Engineer: What surface does this minibinder cover? The target is a START-like domain-containing protein from Leyella lascolaii: MKKEKIVIEQRLNSKSPNIIWNLIGTPEGMGKWLADEIEQENDRLTFTWGKVWSNHEIRHARVIECEKFCNIRFVWEDEKEENTYVDLRMERNTLTGDFTLHITDFAEEEDVDALQSIWAENMKRLHHTSGL

The starting binder is: QETEREAQARFLWRILQDLQENGDRMSSEEFRELYRQAKEGFEEMRRKGYFEDEAEEAQAERMFIRFREKVRSR

The predicted pose of the binder on its target:
């Protein structure tokens, strides 16, 4: 595989699996931090950044795993590298009851730093919009 | 009156929108040249501190990751 796996872990400020799942496993919730708007039709997600009448980006993905209170995993439709994906996974620490968000993504070596910065910005937005 | 910052941003985003919307109809040579021009403009804006909006910079970086992969695969 030409791409490297990137794993990002973020402790969340919530003990509620419903609140967390609504943010990571639904298009409405993901649209609060991953993009400006996310629409879902069946297993297809459409991500929009910016406004379609202005500077914007549109990207499509296919959901390949979705288990409530566990994870959502999707693959970009324009992705050419096999066996890559984006995975958003919530896990509870049984000692504290706190949840951690585990993000898995993939990038070529020269893009790893840029992709990590993009996820850091996403995590700032998750915190600012939801308190997590 | 448009500032140098605004002119550079407008130039960058025109190319990025063109690559996104029309890239499939471009020759490989045209796509590579436009990508190169956009990347140079982006790096110059970053060097000059013209990106005060981190969301704008991140949007451009996401698009460059996608387009670089397309340049390599033709």
């Amino acid at each position: 595989m030409k791409k490297e796996k990137i794993v990002i872990e973020q402790r969340l400020n919530s003990k509620s699996p419903n609140i967390i799942w609504n943010l990571i496993g639904t298009p409405e919730g993901m649209g609060k931090w991953l993009a400006d708007e996310i629409e879902q039709e069946n297993d297809r997600l459409t991500f929009t950044w910016g406004k379609v009448w202005s500077n914007h980006e549109i990207r499509h993905a296919r959901v390949i795993e979705c288990e409530k209170f566990c994870n959502i995993r999707f693959v970009w439709e324009d992705e050419k590298e096999e066996n890559t994906y984006v995975d958003l996974r919530m896990e509870r620490n049984t000692l504290t009851g706190d949840f951690t968000l585990h993000i898995t993504d993939f990038a070529e070596e020269e893009d790893v730093d840029a992709l990590q910065s993009i996820w850091a910005e996403n995590m700032k937005r998750l915190h600012h919009t939801s308190g997590l | 009156q448009e500032t140098e910052r605004e002119a550079q941003a407008r130039f960058l985003w025109r190319i990025l929108q063109d690559l996104q919307e029309n890239g499939d109809r471009m020759s490989s040579e045209e796509f590579r040249e436009l990508y190169r021009q956009a990347k140079e403009g982006f790096e110059e804006m970053r060097r000059k501190g013209y990106f005060e909006d981190e969301a704008e910079e991140a949007q451009a970086e996401r698009m460059f990751i996608r387009f670089r992969e397309k340049v390599r695969s033709r």

Analyst: It covers a strand region around the target's W49 and H56 to R59, a helix from E110 to E121, and nearby loops. Many of these side chains are acidic. The binder's third helix supplies most contacts, while its first lies by the target's N55 and H56. Every structure and outcome here is computed, and none comes from a binding measurement.

Engineer: We'll call the best design so far the template and make each change to it. What do W13→Y and E69→K do together?

Analyst: Predicted affinity falls. The binder's W13, in the first helix, rests against the target's N55. Its E69, in the third, forms a salt bridge with the target's K3, though acids also lie nearby. This design has no reliable placement, so the smaller ring and the reversed charge both remain suspects.

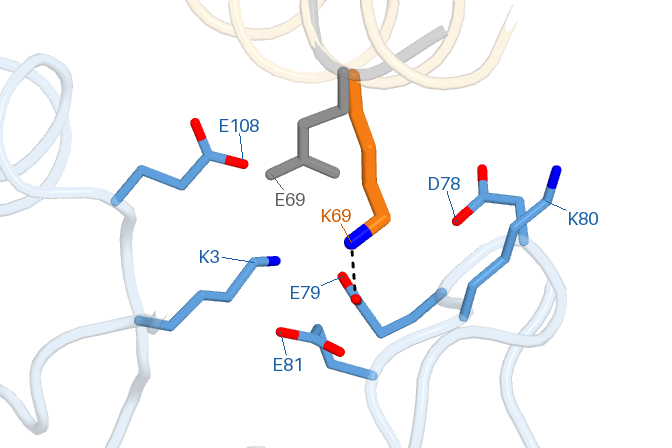
E69→K near the target's K3, E79 and E108, with the old side chain gray, the new one orange and target residues blue. Dashes in these pictures mark polar contacts in a single prediction; the text goes by what most predictions agree on, which may be fewer bonds.

Engineer: What about A58→S with R66→W, both in the third helix?

Analyst: Predicted affinity falls sharply. The binder's A58 only grazes the target's I118, but R66 bridges to the target's E57 and D78. Tryptophan cannot form those salt bridges, a plausible cause, though the docking is too uncertain to show new contacts.

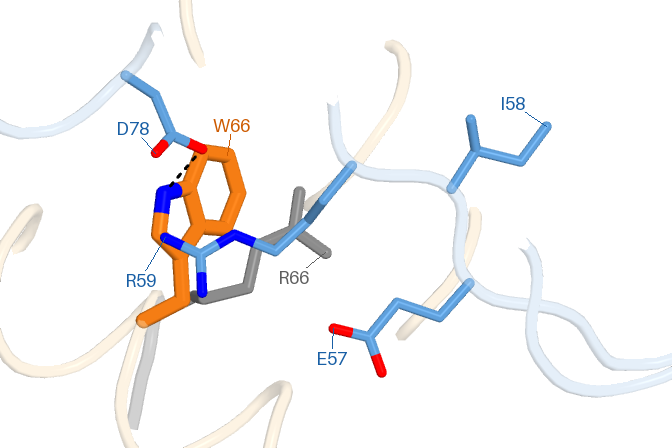
R66→W beside the target's E57, R59 and D78.

Engineer: And E61→L alone, on that same helix?

Analyst: Predicted affinity rises, and this becomes the template. The glutamate hardly reaches the target's A114 and I118, whereas leucine settles against I118. A nonpolar side chain probably suits this patch better than a charge. The gain comes despite the binder losing R68's salt bridge to the target's E108 and S73's hydrogen bond to its K80.

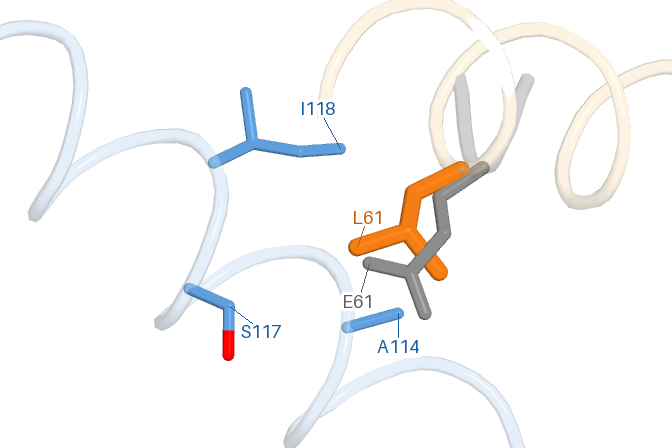
E61→L by the target's A114, S117 and I118.

Engineer: How do E54→K and R72→E fare, toward opposite ends of the third helix?

Analyst: They bring a rise in predicted affinity, and both join the template. The binder's E54 pairs with the target's K124 but sits near its acidic E121. Lysine gives up the pair and just brushes E121, perhaps relieving repulsion. At 72, salt bridges to the target's E108 and E110 become like-charge encounters, although the binder's R68 regains its bridge to E108. The contacts don't clearly explain the gain, and neither change can be credited alone.

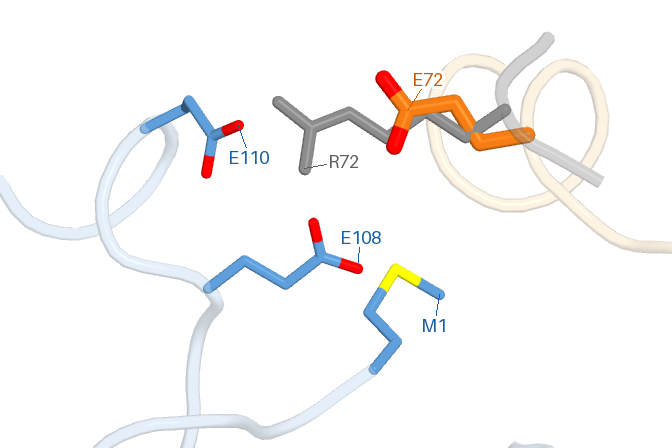
R72→E near the target's M1, E108 and E110.

Engineer: What happens with M63→Y and E72→V?

Analyst: There is a large fall in predicted affinity. Tyrosine keeps methionine's contact with the target's E57 and adds a hydrogen bond to the backbone of H56, while valine at 72 has no lasting target contact. However, the binder's Q17 loses a hydrogen bond to H56, and R68 loses its bridge to the target's E108. The larger ring may disturb its neighbors, but that is an inference.

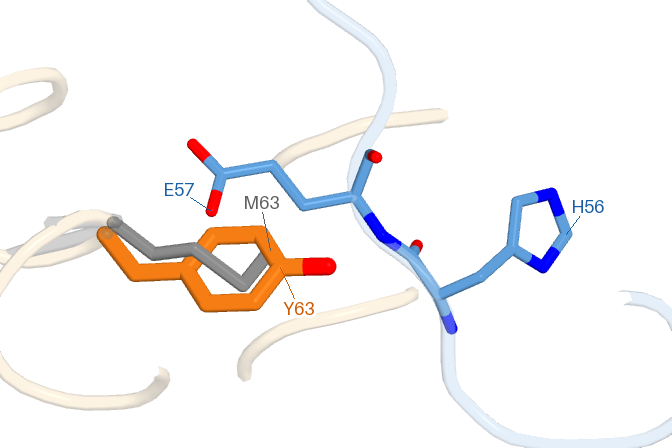
M63→Y beside the target's H56 and E57.

Engineer: Suppose we combine L61→Y and R62→E.

Analyst: Predicted affinity falls steeply. In the template, the binder's L61 and R62 both touch the target's I118, and R62 also lies against W49 and pairs with E57. Glutamate would put a negative charge beside that acid. No trustworthy complex emerges, so the tyrosine's share is unknown.

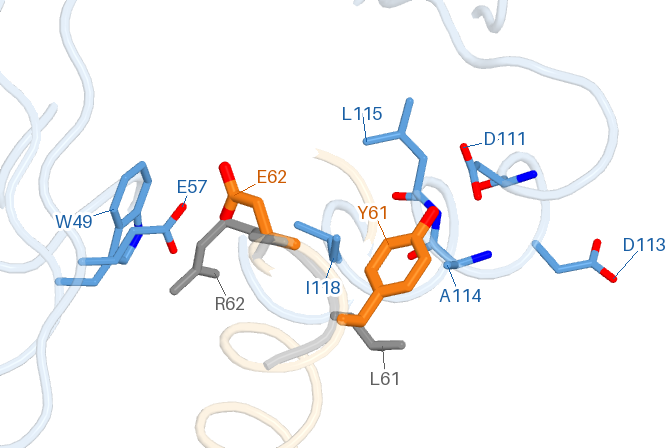
R62→E and L61→Y laid onto the earlier design's pose, near the target's W49, E57, A114 and I118.

Engineer: How about K54→M with R66→K?

Analyst: Predicted affinity holds about level, and the template stays. Methionine makes fuller contact than lysine, reaching the target's A120 and E121. Lysine at 66 keeps the salt bridge to the target's E57 but lacks arginine's bridge to D78 and hydrogen bond to the I58 backbone. The binder's Q17 also loses its bonds to the target's H56, while A58 gains contact with the target's I118. Gains and losses may cancel.

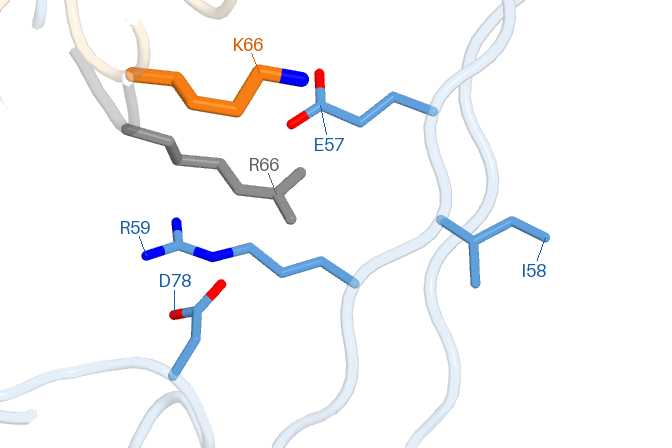
R66→K near the target's E57, I58, R59 and D78.

Engineer: What if L61→Y is paired with M63→H?

Analyst: Then predicted affinity falls a long way. The binder's L61 against the target's I118, and M63 against the target's E57, both give way to rigid, more polar rings. These may fit poorly, but the binder's position is too doubtful to tell which matters.

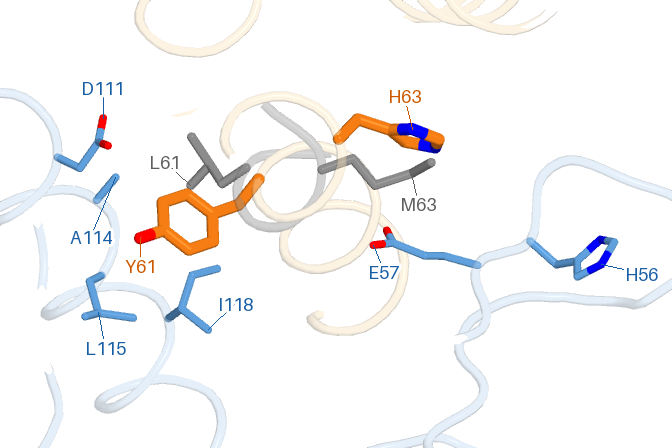
L61→Y and M63→H near the target's H56, E57, A114 and I118.

Engineer: What does R62→K do by itself?

Analyst: It causes a steep fall in predicted affinity. Lysine still touches the target's W49 and I118, but the salt bridge to E57 is gone. The binder's M63 also leaves the target's E57, and Q17 loses its bonds to the target's H56. Positive charge alone is not enough: arginine's reach and broad hydrogen-bonding tip probably help hold this region together.

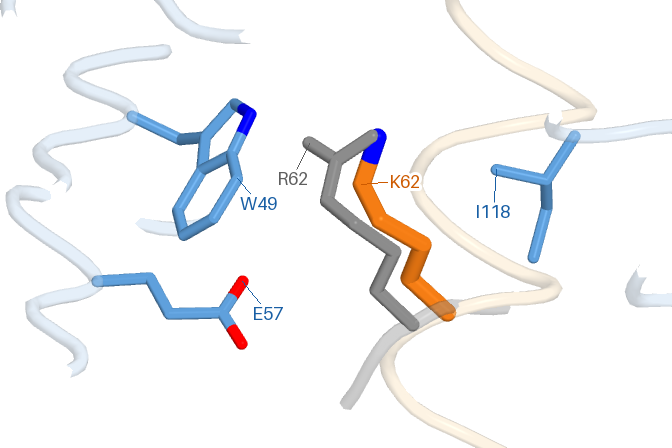
R62→K among the target's W49, E57 and I118.

Engineer: And K54→V?

Analyst: Predicted affinity falls, even though valine sits more closely against the target's E121 than lysine does. The contacts don't account for that. Valine is a poor helix former and removes a positive charge near an acid, and either could contribute.

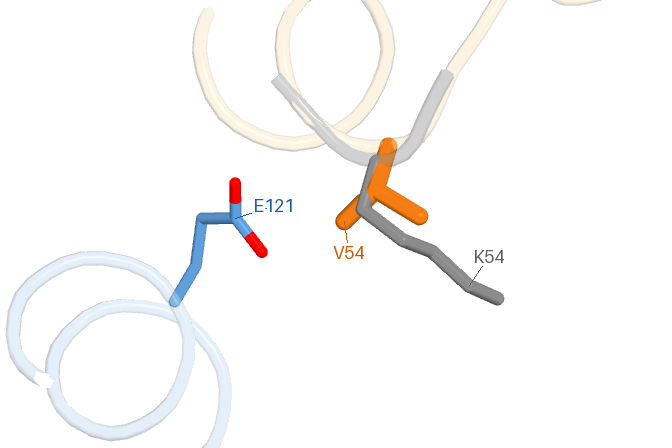
K54→V beside the target's E121.

Engineer: Where does R62→V leave us?

Analyst: With a large fall in predicted affinity and no dependable binding arrangement. Valine is short and uncharged, so it cannot reproduce arginine's salt bridge to the target's E57 and is unlikely to span W49 and I118. Being nonpolar evidently does not suffice at this position.

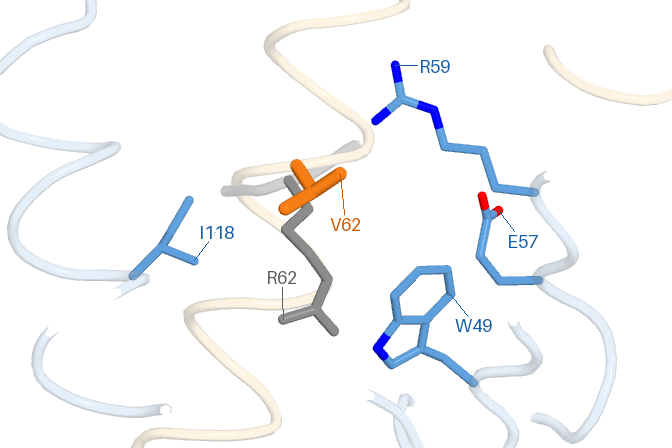
R62→V near the target's W49, E57, R59 and I118.

Engineer: What comes of R66→F with R68→H?

Analyst: Predicted affinity falls. Phenylalanine merely skims the target's D78, giving up arginine's salt bridges and backbone hydrogen bond. Histidine trades bridges to the target's E108 and D111 for hydrogen bonds to E110 and D111. The binder's W13 and Q17 also lose their hold on the target's N55 and H56. The new bonds apparently fail to make up for these losses.

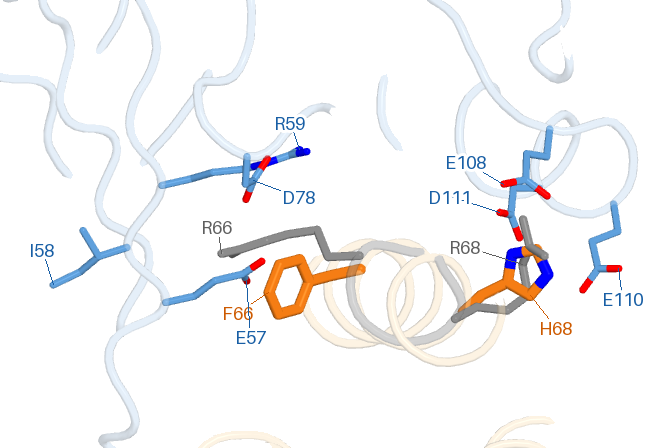
R68→H and R66→F near the target's E57, D78, E108, E110 and D111.

Engineer: And R62→K together with I65→K?

Analyst: Predicted affinity falls heavily, and the complex cannot be placed with confidence. The binder's I65 normally nestles against the target's D111 and L115, and lysine would bring a charge toward that leucine. But R62→K is already very costly alone, so this says little about position 65.

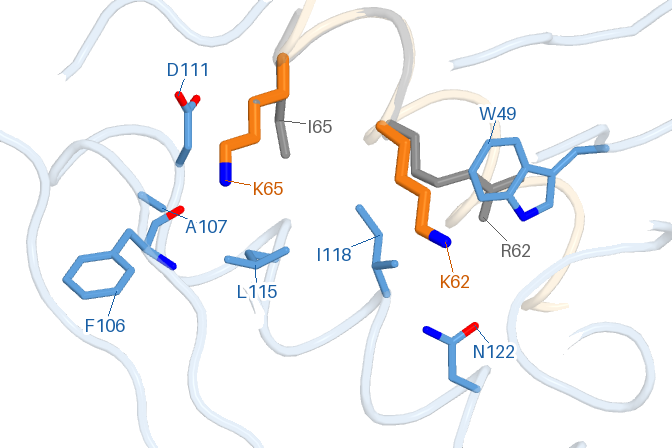
R62→K and I65→K laid onto the earlier design's pose, near the target's W49, D111, L115 and I118.

Engineer: How does A58→Q with L61→Y turn out?

Analyst: Predicted affinity falls. Glutamine keeps alanine's contact with the target's E121, reaches I118 and hydrogen-bonds to S117. Tyrosine bonds to the target's D111 and touches A114, but gives up leucine's contact with I118. New hydrogen bonds must repay the cost of shedding water, and these may not compensate for the lost leucine.

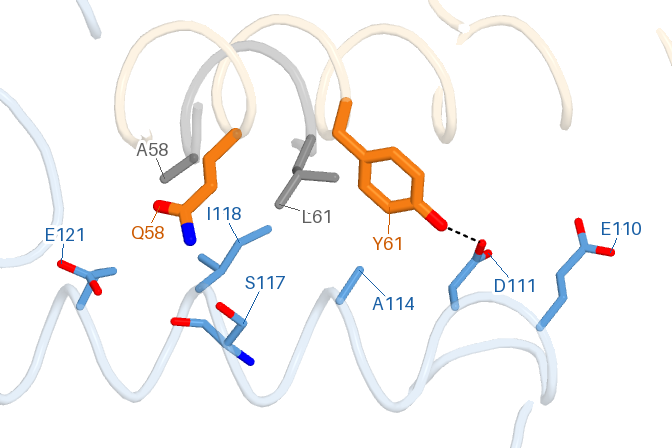
L61→Y and A58→Q along the target's D111, A114, S117, I118 and E121.

Engineer: What about A58→V with E69→D?

Analyst: Predicted affinity rises, and both enter the template. Valine adds nonpolar contact with the target's I118 while keeping E121. The shorter aspartate retains the bridge to the target's K3 and is no longer close to D111, though E79 and E108 remain near. Either could help. Elsewhere, the binder's Q17 and Q20 gain contact with the target's N55 and E57, while its Q59, R62 and R68 lose their links to the target's W49, I118 and E108, respectively.

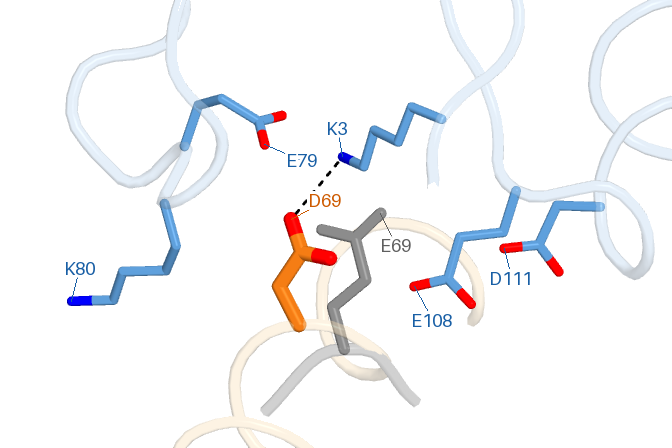
E69→D near the target's K3, E79, E108 and D111.

Engineer: What is the effect of E21→P and K54→A?

Analyst: A sharp fall in predicted affinity. The binder's E21, in the first helix, has only a glancing contact with the target's H56, and proline has no steady one. Alanine loosens the contact that K54 now makes with the target's E121. These small losses hardly explain the size of the fall. Proline may strain the helix, though the pair leaves that unproven.

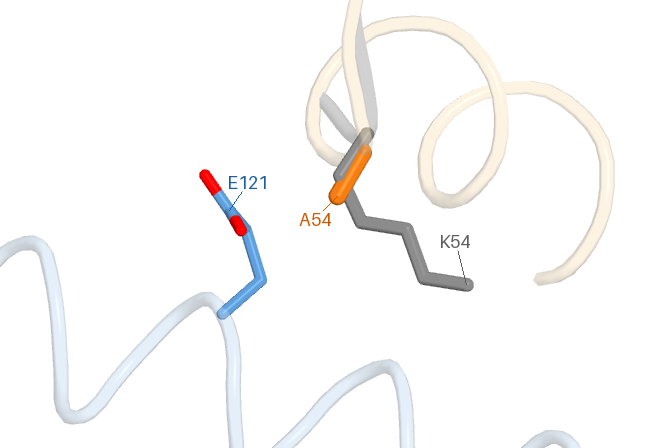
K54→A beside the target's E121.

Engineer: And E21→D with R66→E?

Analyst: Here predicted affinity falls. Aspartate at 21 loses the faint contact with the target's H56. Glutamate at 66 still touches the target's R59, but now faces E57 and D78 with like charge where arginine forms salt bridges. That reversal is the likelier cause.

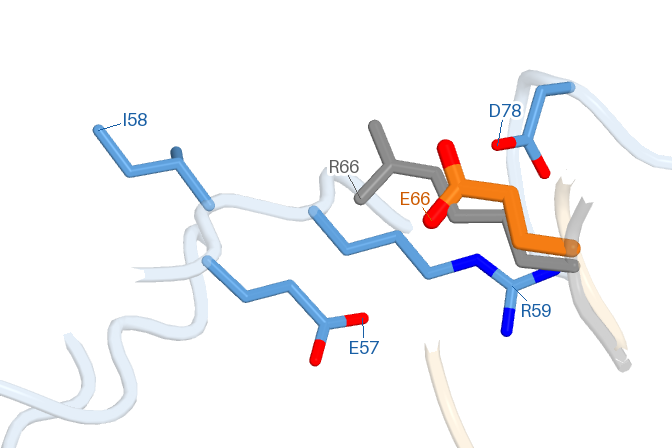
R66→E among the target's E57, I58, R59 and D78.

Engineer: What do Q17→N and F64→Y give?

Analyst: Predicted affinity falls substantially. The binder's Q17 touches the target's N55 and hydrogen-bonds to both the backbone and side chain of H56. Asparagine, one carbon shorter, scarcely reaches either residue. Neither ring at 64 has steady target contact, though the binder's I65 loses touch with the target's L115. Lost reach at 17 is plausible, but an indirect effect from 64 remains possible.

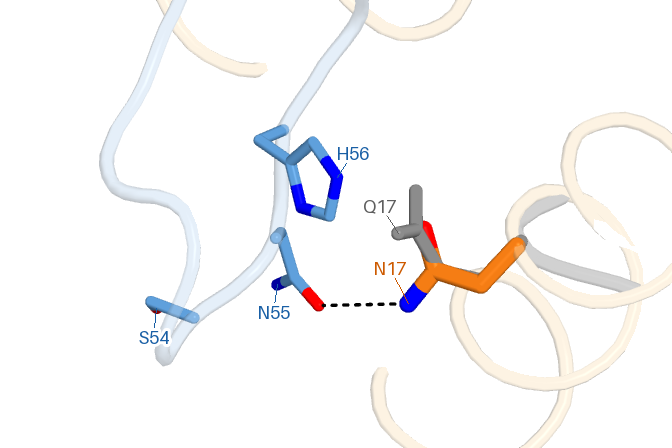
Q17→N by the target's S54, N55 and H56.

Engineer: How about Q17→D with R68→L?

Analyst: The fall in predicted affinity is large. Aspartate only brushes the target's N55 and makes no bonds to H56. Leucine rests against the target's E110 and gives up arginine's salt bridge to D111. The binder's Q20 also loses its hydrogen bond to the target's I58 backbone. Polar anchors disappear on both helices, so the blame cannot be divided.

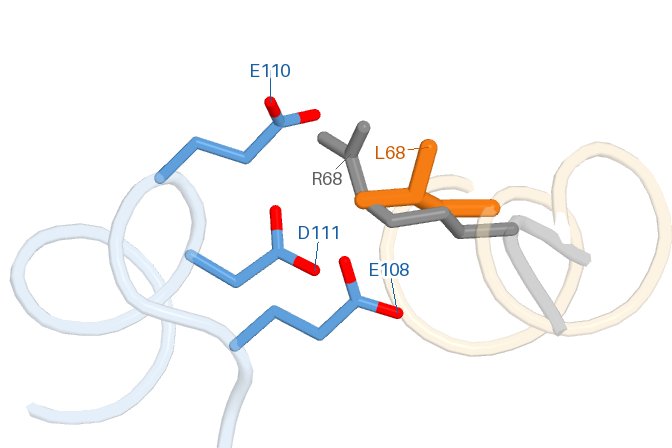
R68→L near the target's E108, E110 and D111.

Engineer: Which design comes out best overall?

Analyst: The one carrying E54→K, A58→V, E61→L, E69→D and R72→E. Its predicted affinity is far above the starting design's, and its interface is modelled confidently. Its sequence is: QETEREAQARFLWRILQDLQENGDRMSSEEFRELYRQAKEGFEEMRRKGYFEDKAEEVQALRMFIRFRDKVESR

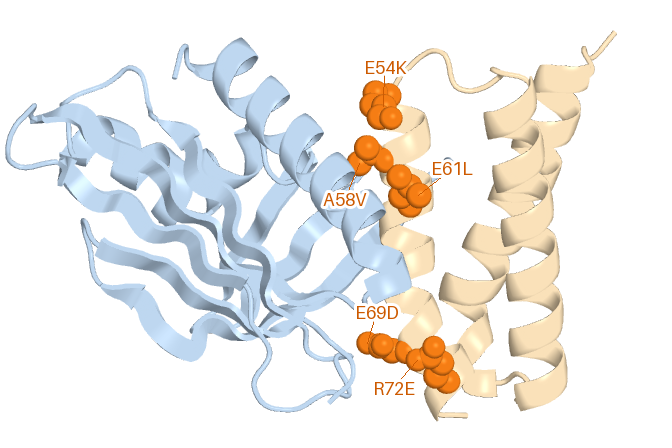
The whole final complex, with the target pale blue, the binder pale orange and side chains that differ from the start as orange spheres.

Engineer: So what does this target want from a binder?

Analyst: The predictions favor aliphatic side chains facing the target's helix, with the binder's V58, L61 and I65 covering the target's A114, L115 and I118. Of these, only leucine's benefit is isolated. Arginine at binder position 62, against the target's W49 and E57, has the clearest support, since even lysine fails to replace it. Position 66 appears to want a positive charge for the target's E57 and D78, and R68 pairs with the target's D111.

On the first helix, the predictions favor Q17 and Q20 reaching the target's strand backbone, with W13 against the target's N55. At the edges, the best design has K54 by the target's E121, and D69 and E72 paired with the target's K3 and K2, despite nearby acids.

They disfavor valine at 54 and, on the evidence of paired changes, shorter side chains at 17, proline at 21, tyrosine at 61, rings at 63, and aromatic or acidic residues at 66.